# A minibinder for a helical surface of a ComF family protein

The binder covered a mostly helical surface of a ComF family protein from Boudabousia liubingyangii, where a tryptophan and aliphatic side chains lay among several acidic ones.

Target sequence: MGVLSIQVAGRYVTPNRDFILAAKHDPTFSTQKYLASSAAVLAERIWPYLESLEPGFPLLVCPLPSKYRRRFGGQYVAGELAWYLAQELRALLEVDSHGILEVLPVELLRFRLWESGQAGQDGKARRRVRKMELISCVVSPNLLLVDDVITTGSTFRSAVSVFKTRGDFHFLGAALGGVRR

Starting binder, 93 residues: SLSNWTFNLPVSPEDRRTVEQILRAVEREDFREALRIVIGADLSPEALATLAVNAAREGGRKSFALARWVGRLIKHRYLMEDEEVAELVRRAA

In silico complex, binder last:
């Protein structure tokens, strides 16, 4: 599937799982160092796929919204990862740009605040990904979606569906950890 | 030989050959190929430092960008502090 290639920094098992959980919950953990290192790995893995993007536009690095941050006030790991990943990609693009004008970490999504979408859901909504909405104008067709963990990919597909209501985009994905890969 | 490249650190024969392949790509200004080789290779920190020094000596904006990126690669791949990377690069020069 060439539409959404999702790269991970590591498998979501020990020790990487413990590091991800520490980055989210442990104020004594060196989250910046961990995220910078993970972003370097991700940038290397994403680099071959940059040819799939539309040249002549920036690449928008868009973190997925965080249930944990909103509910518990914890670290927005995906947001911080997006920033570090943009820095690592900029360093690579200085060597070979692929026609990408710049790399911009941008928050474009949030979880919906209103209950109307959930009220119209059938039967299985309880185990589903919460609905998202755009909070900003999307100024490039090139999107790199970022989250802390990927399991089924449902959160990424939900985000993709929101963007598709606004036009045709080129999607890549990145996460710190994946359950299956 | 190609001939002004510096190999002051202990680098395996295999890694040396890979570094030379990358530097030949840099000489041809084929930075996409240079990056492809570095990313695909499992170069030692000594080999990466040797690459960075020699890429920086080539001059030009992209060769220097490659040298900077390789420095970041050493740091993150081998979990070194900035001072450790700088010392390794200094010894490679």
């Amino acid at each position: 599937m060439g539409v959404l290639s999702i790269q991970v920094a590591g498998r979501y098992v020990t020790p990487n799982r413990d590091f991800i959980l520490a980055a989210k919950h442990d104020p004594t953990f060196s989250t910046q160092k961990y995220l910078a290192s993970s972003a370097a790995v991700l940038a290397e893995r994403i680099w071959p796929y940059l040819e799939s993007l539309e040249p002549g536009f920036p690449l928008l690095v868009c973190p997925l919204p965080s249930k944990y941050r909103r509910r518990f006030g914890g670290q927005y790991v995906a947001g911080e990862l997006a920033w570090y990943l943009a820095q690592e990609l900029r360093a690579l693009l200085e060597v070979d740009s692929h026609g990408i004008l710049e790399v911009l970490p941008v928050e474009l999504l949030r979880f919906r605040l209103w209950e109307s979408g959930q009220a119209g859901q059938d039967g299985k909504a309880r185990r589903r990904v919460r609905k998202m909405e755009l909070i900003s104008c999307v100024v490039s067709p090139n999107l790199l979606l970022v989250d802390d963990v990927i399991t089924t990919g449902s959160t990424f597909r939900s985000a993709v569906s929101v963007f598709k209501t606004r036009g045709d985009f080129h999607f890549l994905g990145a996460a710190l950890g994946g359950v299956r890969r | 030989s190609l001939s002004n490249w510096t190999f002051n650190l202990p680098v395996s024969p295999e890694d040396r050959r890979t570094v030379e392949q990358i530097l030949r790509a840099v000489e041809r200004e084929d930075f996409r190929e240079a990056l492809r080789i570095v990313i695909g290779a499992d170069l030692s920190p000594e080999a990466l430092a040797t690459l960075a020094v020699n890429a920086a000596r080539e001059g030009g904006r992209k060769s220097f960008a490659l040298a900077r990126w390789v420095g970041r690669l050493i740091k993150h791949r081998y979990l070194m502090e900035d001072e450790e990377v700088a010392e390794l690069v200094r010894r490679a020069a």

The binder's helix 2 lay against target W47, L92 and V95, while its helix 4 reached from target E94 and V95 across to A36 and S37. All structures and binding outcomes here were computed, not measured. Each mutant was made from, and compared with, the best design so far, called the working design.

## 1. R32S and L35N

The predicted interaction of the R32S, L35N mutant lost a great deal of strength. In helix 2, R32 had rested against target W47, D96 and H98 and formed salt bridges with E51 and D96, while L35 had met target W47, L92 and V95. The mutant could not be placed reliably. Short polar side chains probably replaced neither the charge nor the hydrophobic bulk, and both mutations were dropped.

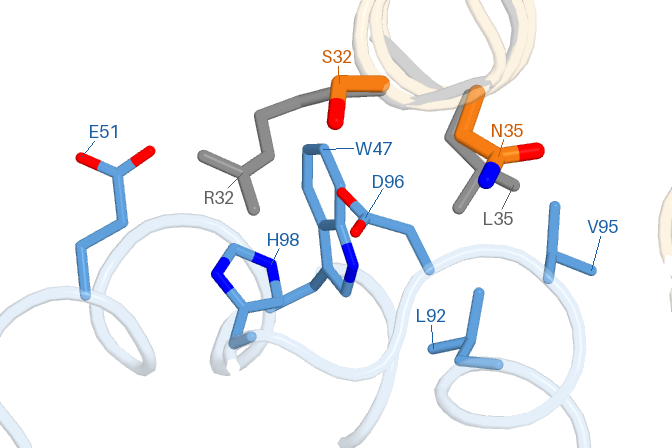
R32S and L35N overlaid on the earlier pose, with old side chains gray, new ones orange, and target W47, E51, L92, V95, D96 and H98 blue. These views use one predicted model apiece and draw its polar contacts as dashes; only those that persist from model to model count as bonds in the text.

## 2. F31T

What F31T did to this binder was lower its predicted affinity. Threonine kept this helix 2 position in contact with target V95 and added a hydrogen bond to its backbone. That bond apparently did not repay the loss of a large nonpolar ring, so F31 stayed.

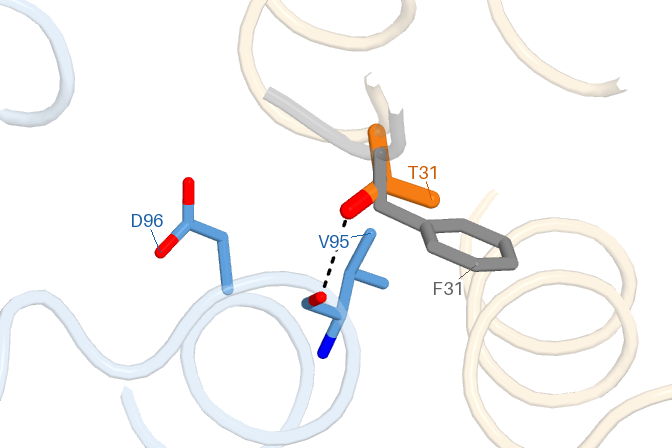
F31T beside target V95 and D96.

## 3. R72Q and R77W

Modelled binding after R72Q and R77W deteriorated sharply. These helix 4 arginines had formed salt bridges with target E88 and E44, respectively, and no dependable pose emerged without them. Removing positive charge opposite an acidic surface was a likely cause, though neither mutation was tested alone. Both were discarded.

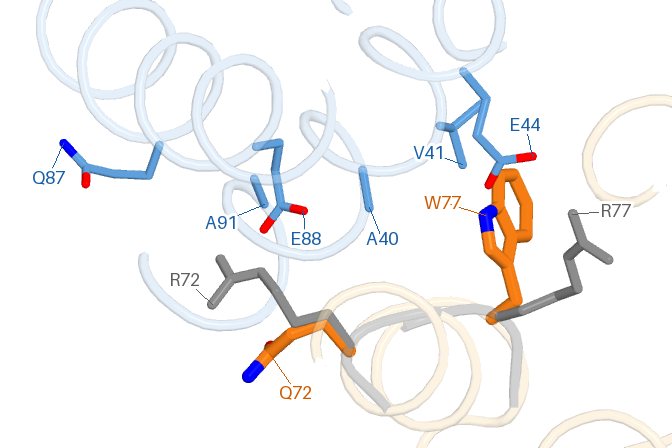
R72Q and R77W overlaid on the earlier pose, with target A40, V41, E44, Q87, E88 and A91.

## 4. L66F and H76Q

L66F and H76Q, both in helix 4, left the binder's predicted hold looser. F66 touched target V95 as leucine had. Q76 kept contact with target A36 and A40 and its backbone hydrogen bond to S37, but traded packing against S37 for a hydrogen bond to that residue's backbone. Binder A65 also lost target V95, while I39 gained target E44 and R72 gained target A91. These mixed changes singled out no cause, and the pair was dropped.

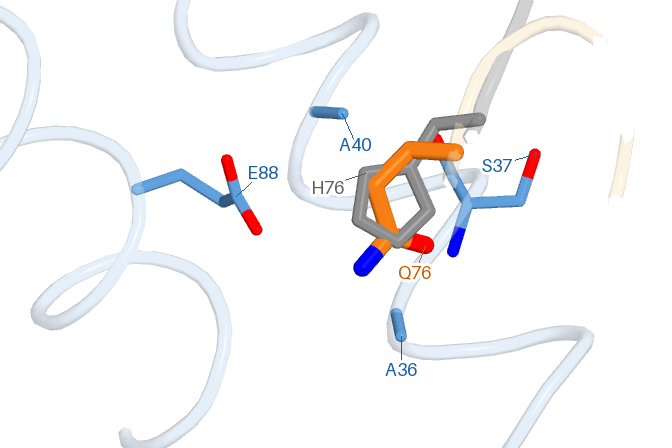
H76Q with target A36, S37, A40 and E88.

## 5. R32T

Computed scoring placed R32T below the working design. Threonine made a hydrogen bond to target D96 but gave up the salt bridges to E51 and D96 and the packing against W47, D96 and H98. Arginine's reach and charge both seemed useful here, and it was retained.

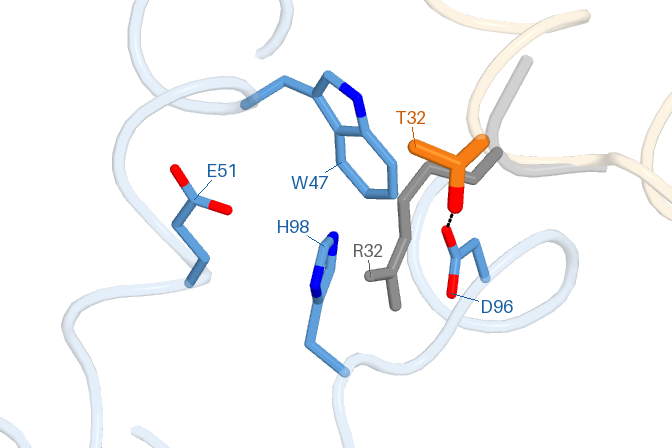
R32T with target W47, E51, D96 and H98.

## 6. E29G and T50S

Checked in silico, E29G with T50S looked like an upgrade. Neither binder position, 29 in a loop or 50 in helix 3, touched the target consistently before or after, so the contacts did not explain the gain. Both mutations entered the working design.

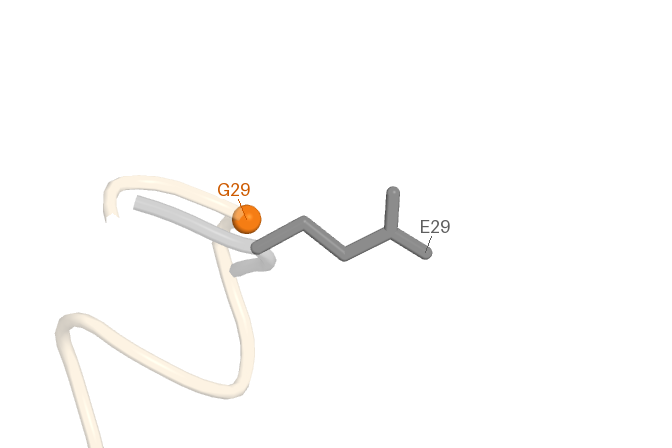
E29G, with no target residue near enough to draw.

## 7. I22T

The predicted interaction of the I22T mutant gained strength over the working design. This helix 1 position made no lasting target contact as either residue. Any benefit was presumably indirect, perhaps through the binder's own fold. I22T was carried forward.

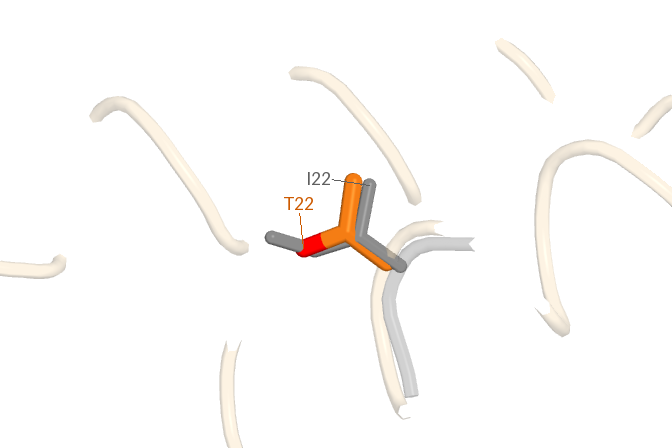
I22T, with no target residue within drawing range.

## 8. F31Y and L73E

The effect of F31Y with L73E was to lower expected affinity. Y31 still lay against target V95. In helix 4, however, L73 had packed against target E44, and glutamate put a like charge beside it. Binder R77 lost its salt bridge to E44 and R36 lost target W47, although R72 and H76 gained packing against target A91 and E88, respectively. Repulsion was a plausible cause, but F31Y could not be cleared. Neither was kept.

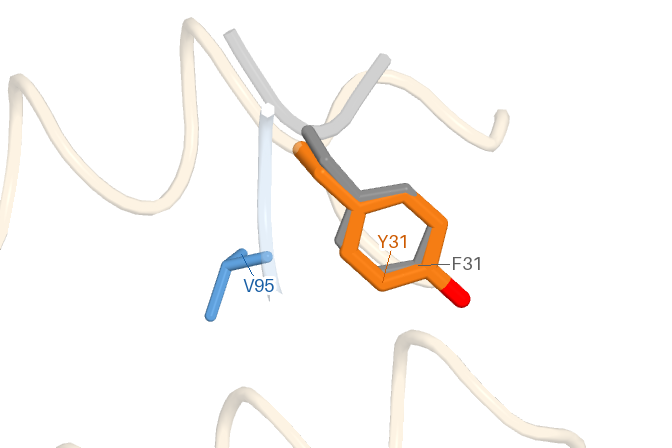
F31Y beside target V95.

## 9. L35I and L79F

Predicted binding after L35I and L79F remained comparable. Isoleucine, as large and as nonpolar as leucine, preserved the contacts with target W47, L92 and V95. In a binder loop, F79 settled against target S37, which leucine had only grazed, while binder R36 lost target W47. The working design was unchanged.

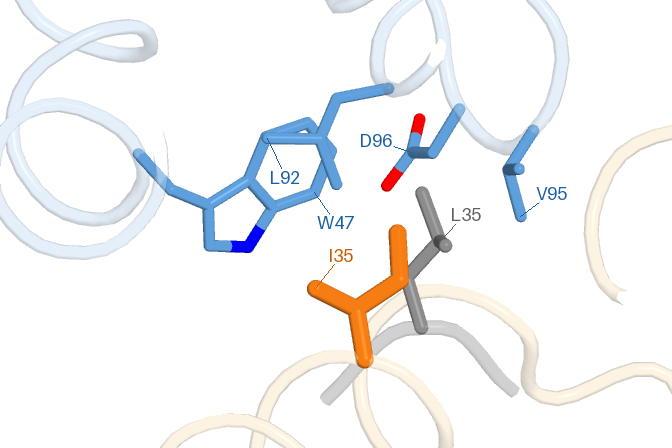
L35I with target W47, L92, V95 and D96.

## 10. K62M and R68E

K62M and R68E left the modelled hold far looser, with no trustworthy placement on the target. In helix 4, K62 had only brushed target E94 and V95, whereas R68 had formed a salt bridge with E94. Turning that attraction into repulsion seemed the likelier problem, though it was not isolated. Both were rejected.

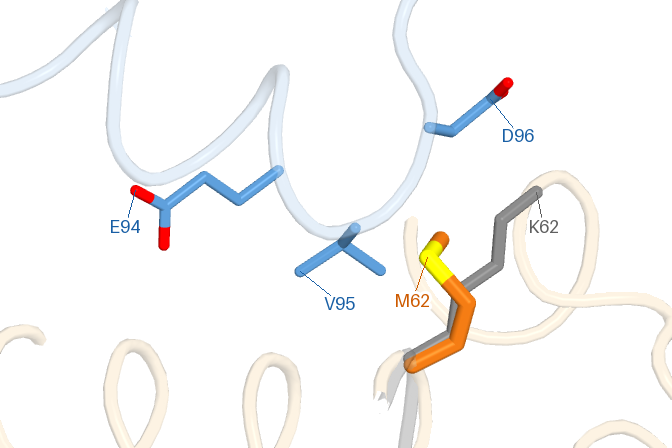
K62M overlaid on the earlier pose, near target E94, V95 and D96.

## 11. F31M

Computed scoring put F31M level with the working design. Methionine packed against target V95 as phenylalanine had. Together with F31T, this suggested that the position needed nonpolar bulk more than an aromatic ring. F31 was retained.

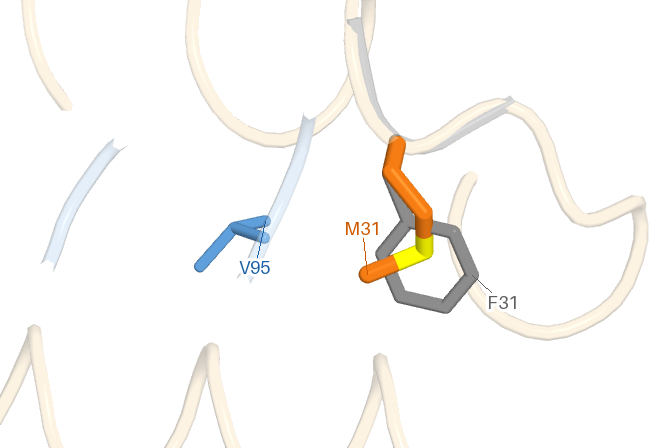
F31M beside target V95.

## 12. A65S and L73F

In silico, A65S with L73F looked like a downgrade. Both helix 4 positions kept their target partners, E94 and V95 for S65 and E44 for F73. Elsewhere, binder I39 lost target E44, and H76 lost its packing and backbone hydrogen bond with target S37, while R72 gained target A91. The larger side chains may have shifted the helix, and neither was adopted.

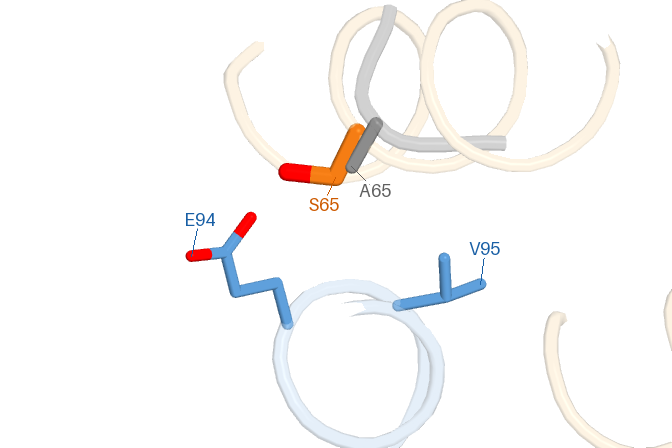
A65S with target E94 and V95.

## 13. F64L and L73V

The predicted interaction of the F64L, L73V mutant gained strength. Position 64, in helix 4, had no regular target contact either way. V73 only skimmed target E44, which binder W69 now packed against, and H76 stopped packing against target S37. The smaller valine may have made room for W69, but the credit could not be divided. Both joined the working design.

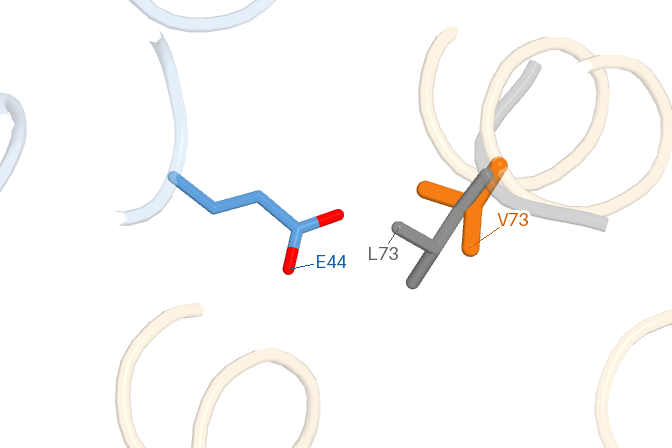
L73V beside target E44.

## 14. L35F

What L35F did was cut predicted affinity severely. Leucine had fitted against target W47, L92 and V95, but phenylalanine gave no convincing pose. Since isoleucine had been tolerated, the ring was probably too bulky for this site. L35 stayed.

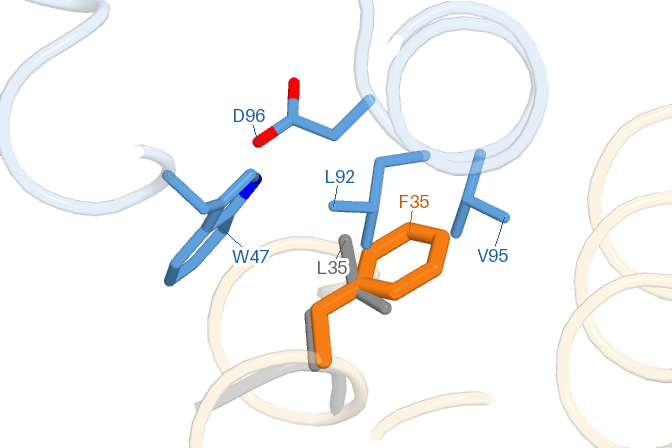
L35F overlaid on the earlier pose, with target W47, L92, V95 and D96.

## 15. A65K

Modelled binding after A65K deteriorated. Lysine kept the packing against target E94 and V95 and formed a salt bridge with E94, but binder R68 lost its own bridge to that glutamate. W69 also lost target E44, while H76 regained packing against target S37. The new charge seemed to compete for a partner already taken, and A65 was kept.

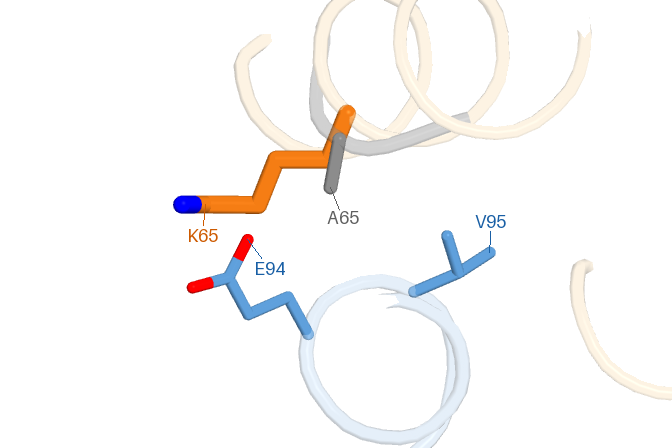
A65K with target E94 and V95.

## 16. L35W and H76F

L35W and H76F left the predicted hold much looser, and the binder could not be positioned with confidence. Tryptophan probably crowded leucine's site against target W47, L92 and V95. H76 had packed against target A36 and A40 and hydrogen bonded to S37 and E88, and phenylalanine's side chain could not supply the bond to E88. Either mutation may have contributed, and both were dropped.

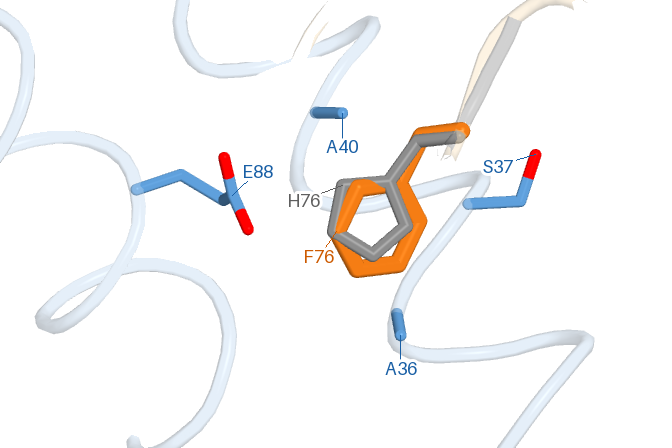
H76F overlaid on the earlier pose, with target A36, S37, A40 and E88.

## 17. K62E and E81Q

Computed scoring placed K62E with E81Q level with the working design. Binder position 62 stayed at the fringe of target E94 and V95 despite its reversed charge. In a binder loop, E81Q reduced a salt bridge with target K33 to a glancing contact, while H76 regained packing against target S37. Neither charge appeared essential, and the pair was not adopted.

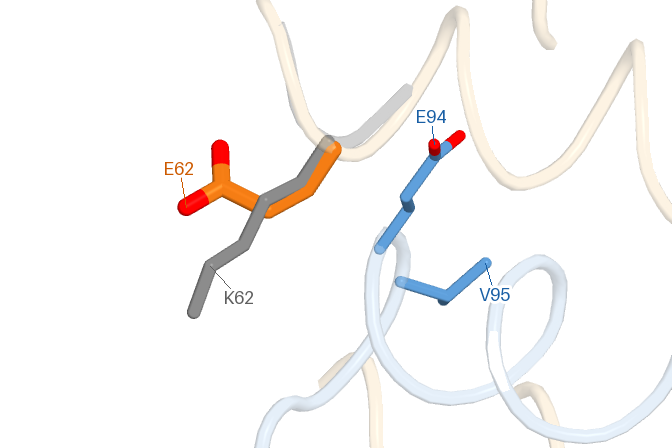
K62E near target E94 and V95.

## The final design

The best design came from mutant 13 and carried I22T, E29G, T50S, F64L and L73V. It was predicted to bind far better than the start, with a confidently modelled interface.

Final sequence: SLSNWTFNLPVSPEDRRTVEQTLRAVERGDFREALRIVIGADLSPEALASLAVNAAREGGRKSLALARWVGRVIKHRYLMEDEEVAELVRRAA

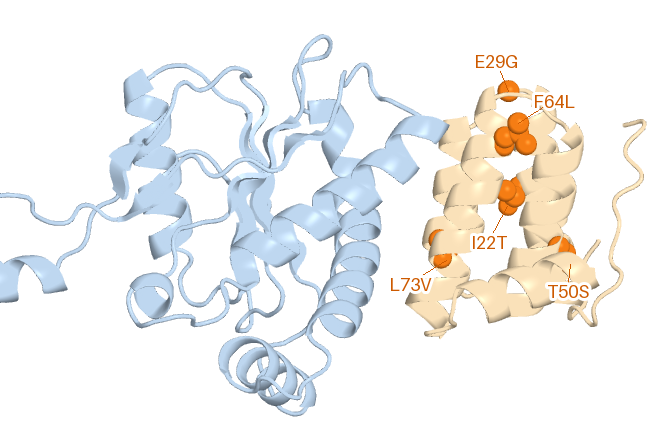
The final complex, with the target pale blue, the binder pale orange and side chains changed from the start as orange spheres.

## What this target wanted from a binder

The predictions favored keeping the main contacts of helices 2 and 4, as the gains came from positions with little or no final target contact. Against target W47, L92 and V95, they favored a sizeable nonpolar residue at binder position 31 and a leucine-sized aliphatic one at 35, supported by R36, I39, A65, L66 and W69. Around that patch, they favored binder arginines at 32, 68, 72 and 77, facing target D96, E94, E88 and E44, respectively, and histidine at 76 against target A36, S37 and A40. Of these polar positions, only 32 was tested alone.

The predictions argued against threonine at binder positions 31 or 32, an aromatic ring at 35 and lysine at 65. With less certainty, since the evidence came from paired mutations, they also favored a small nonpolar residue at 73 and avoiding acidic side chains at 68 and 73, opposite the target's glutamates.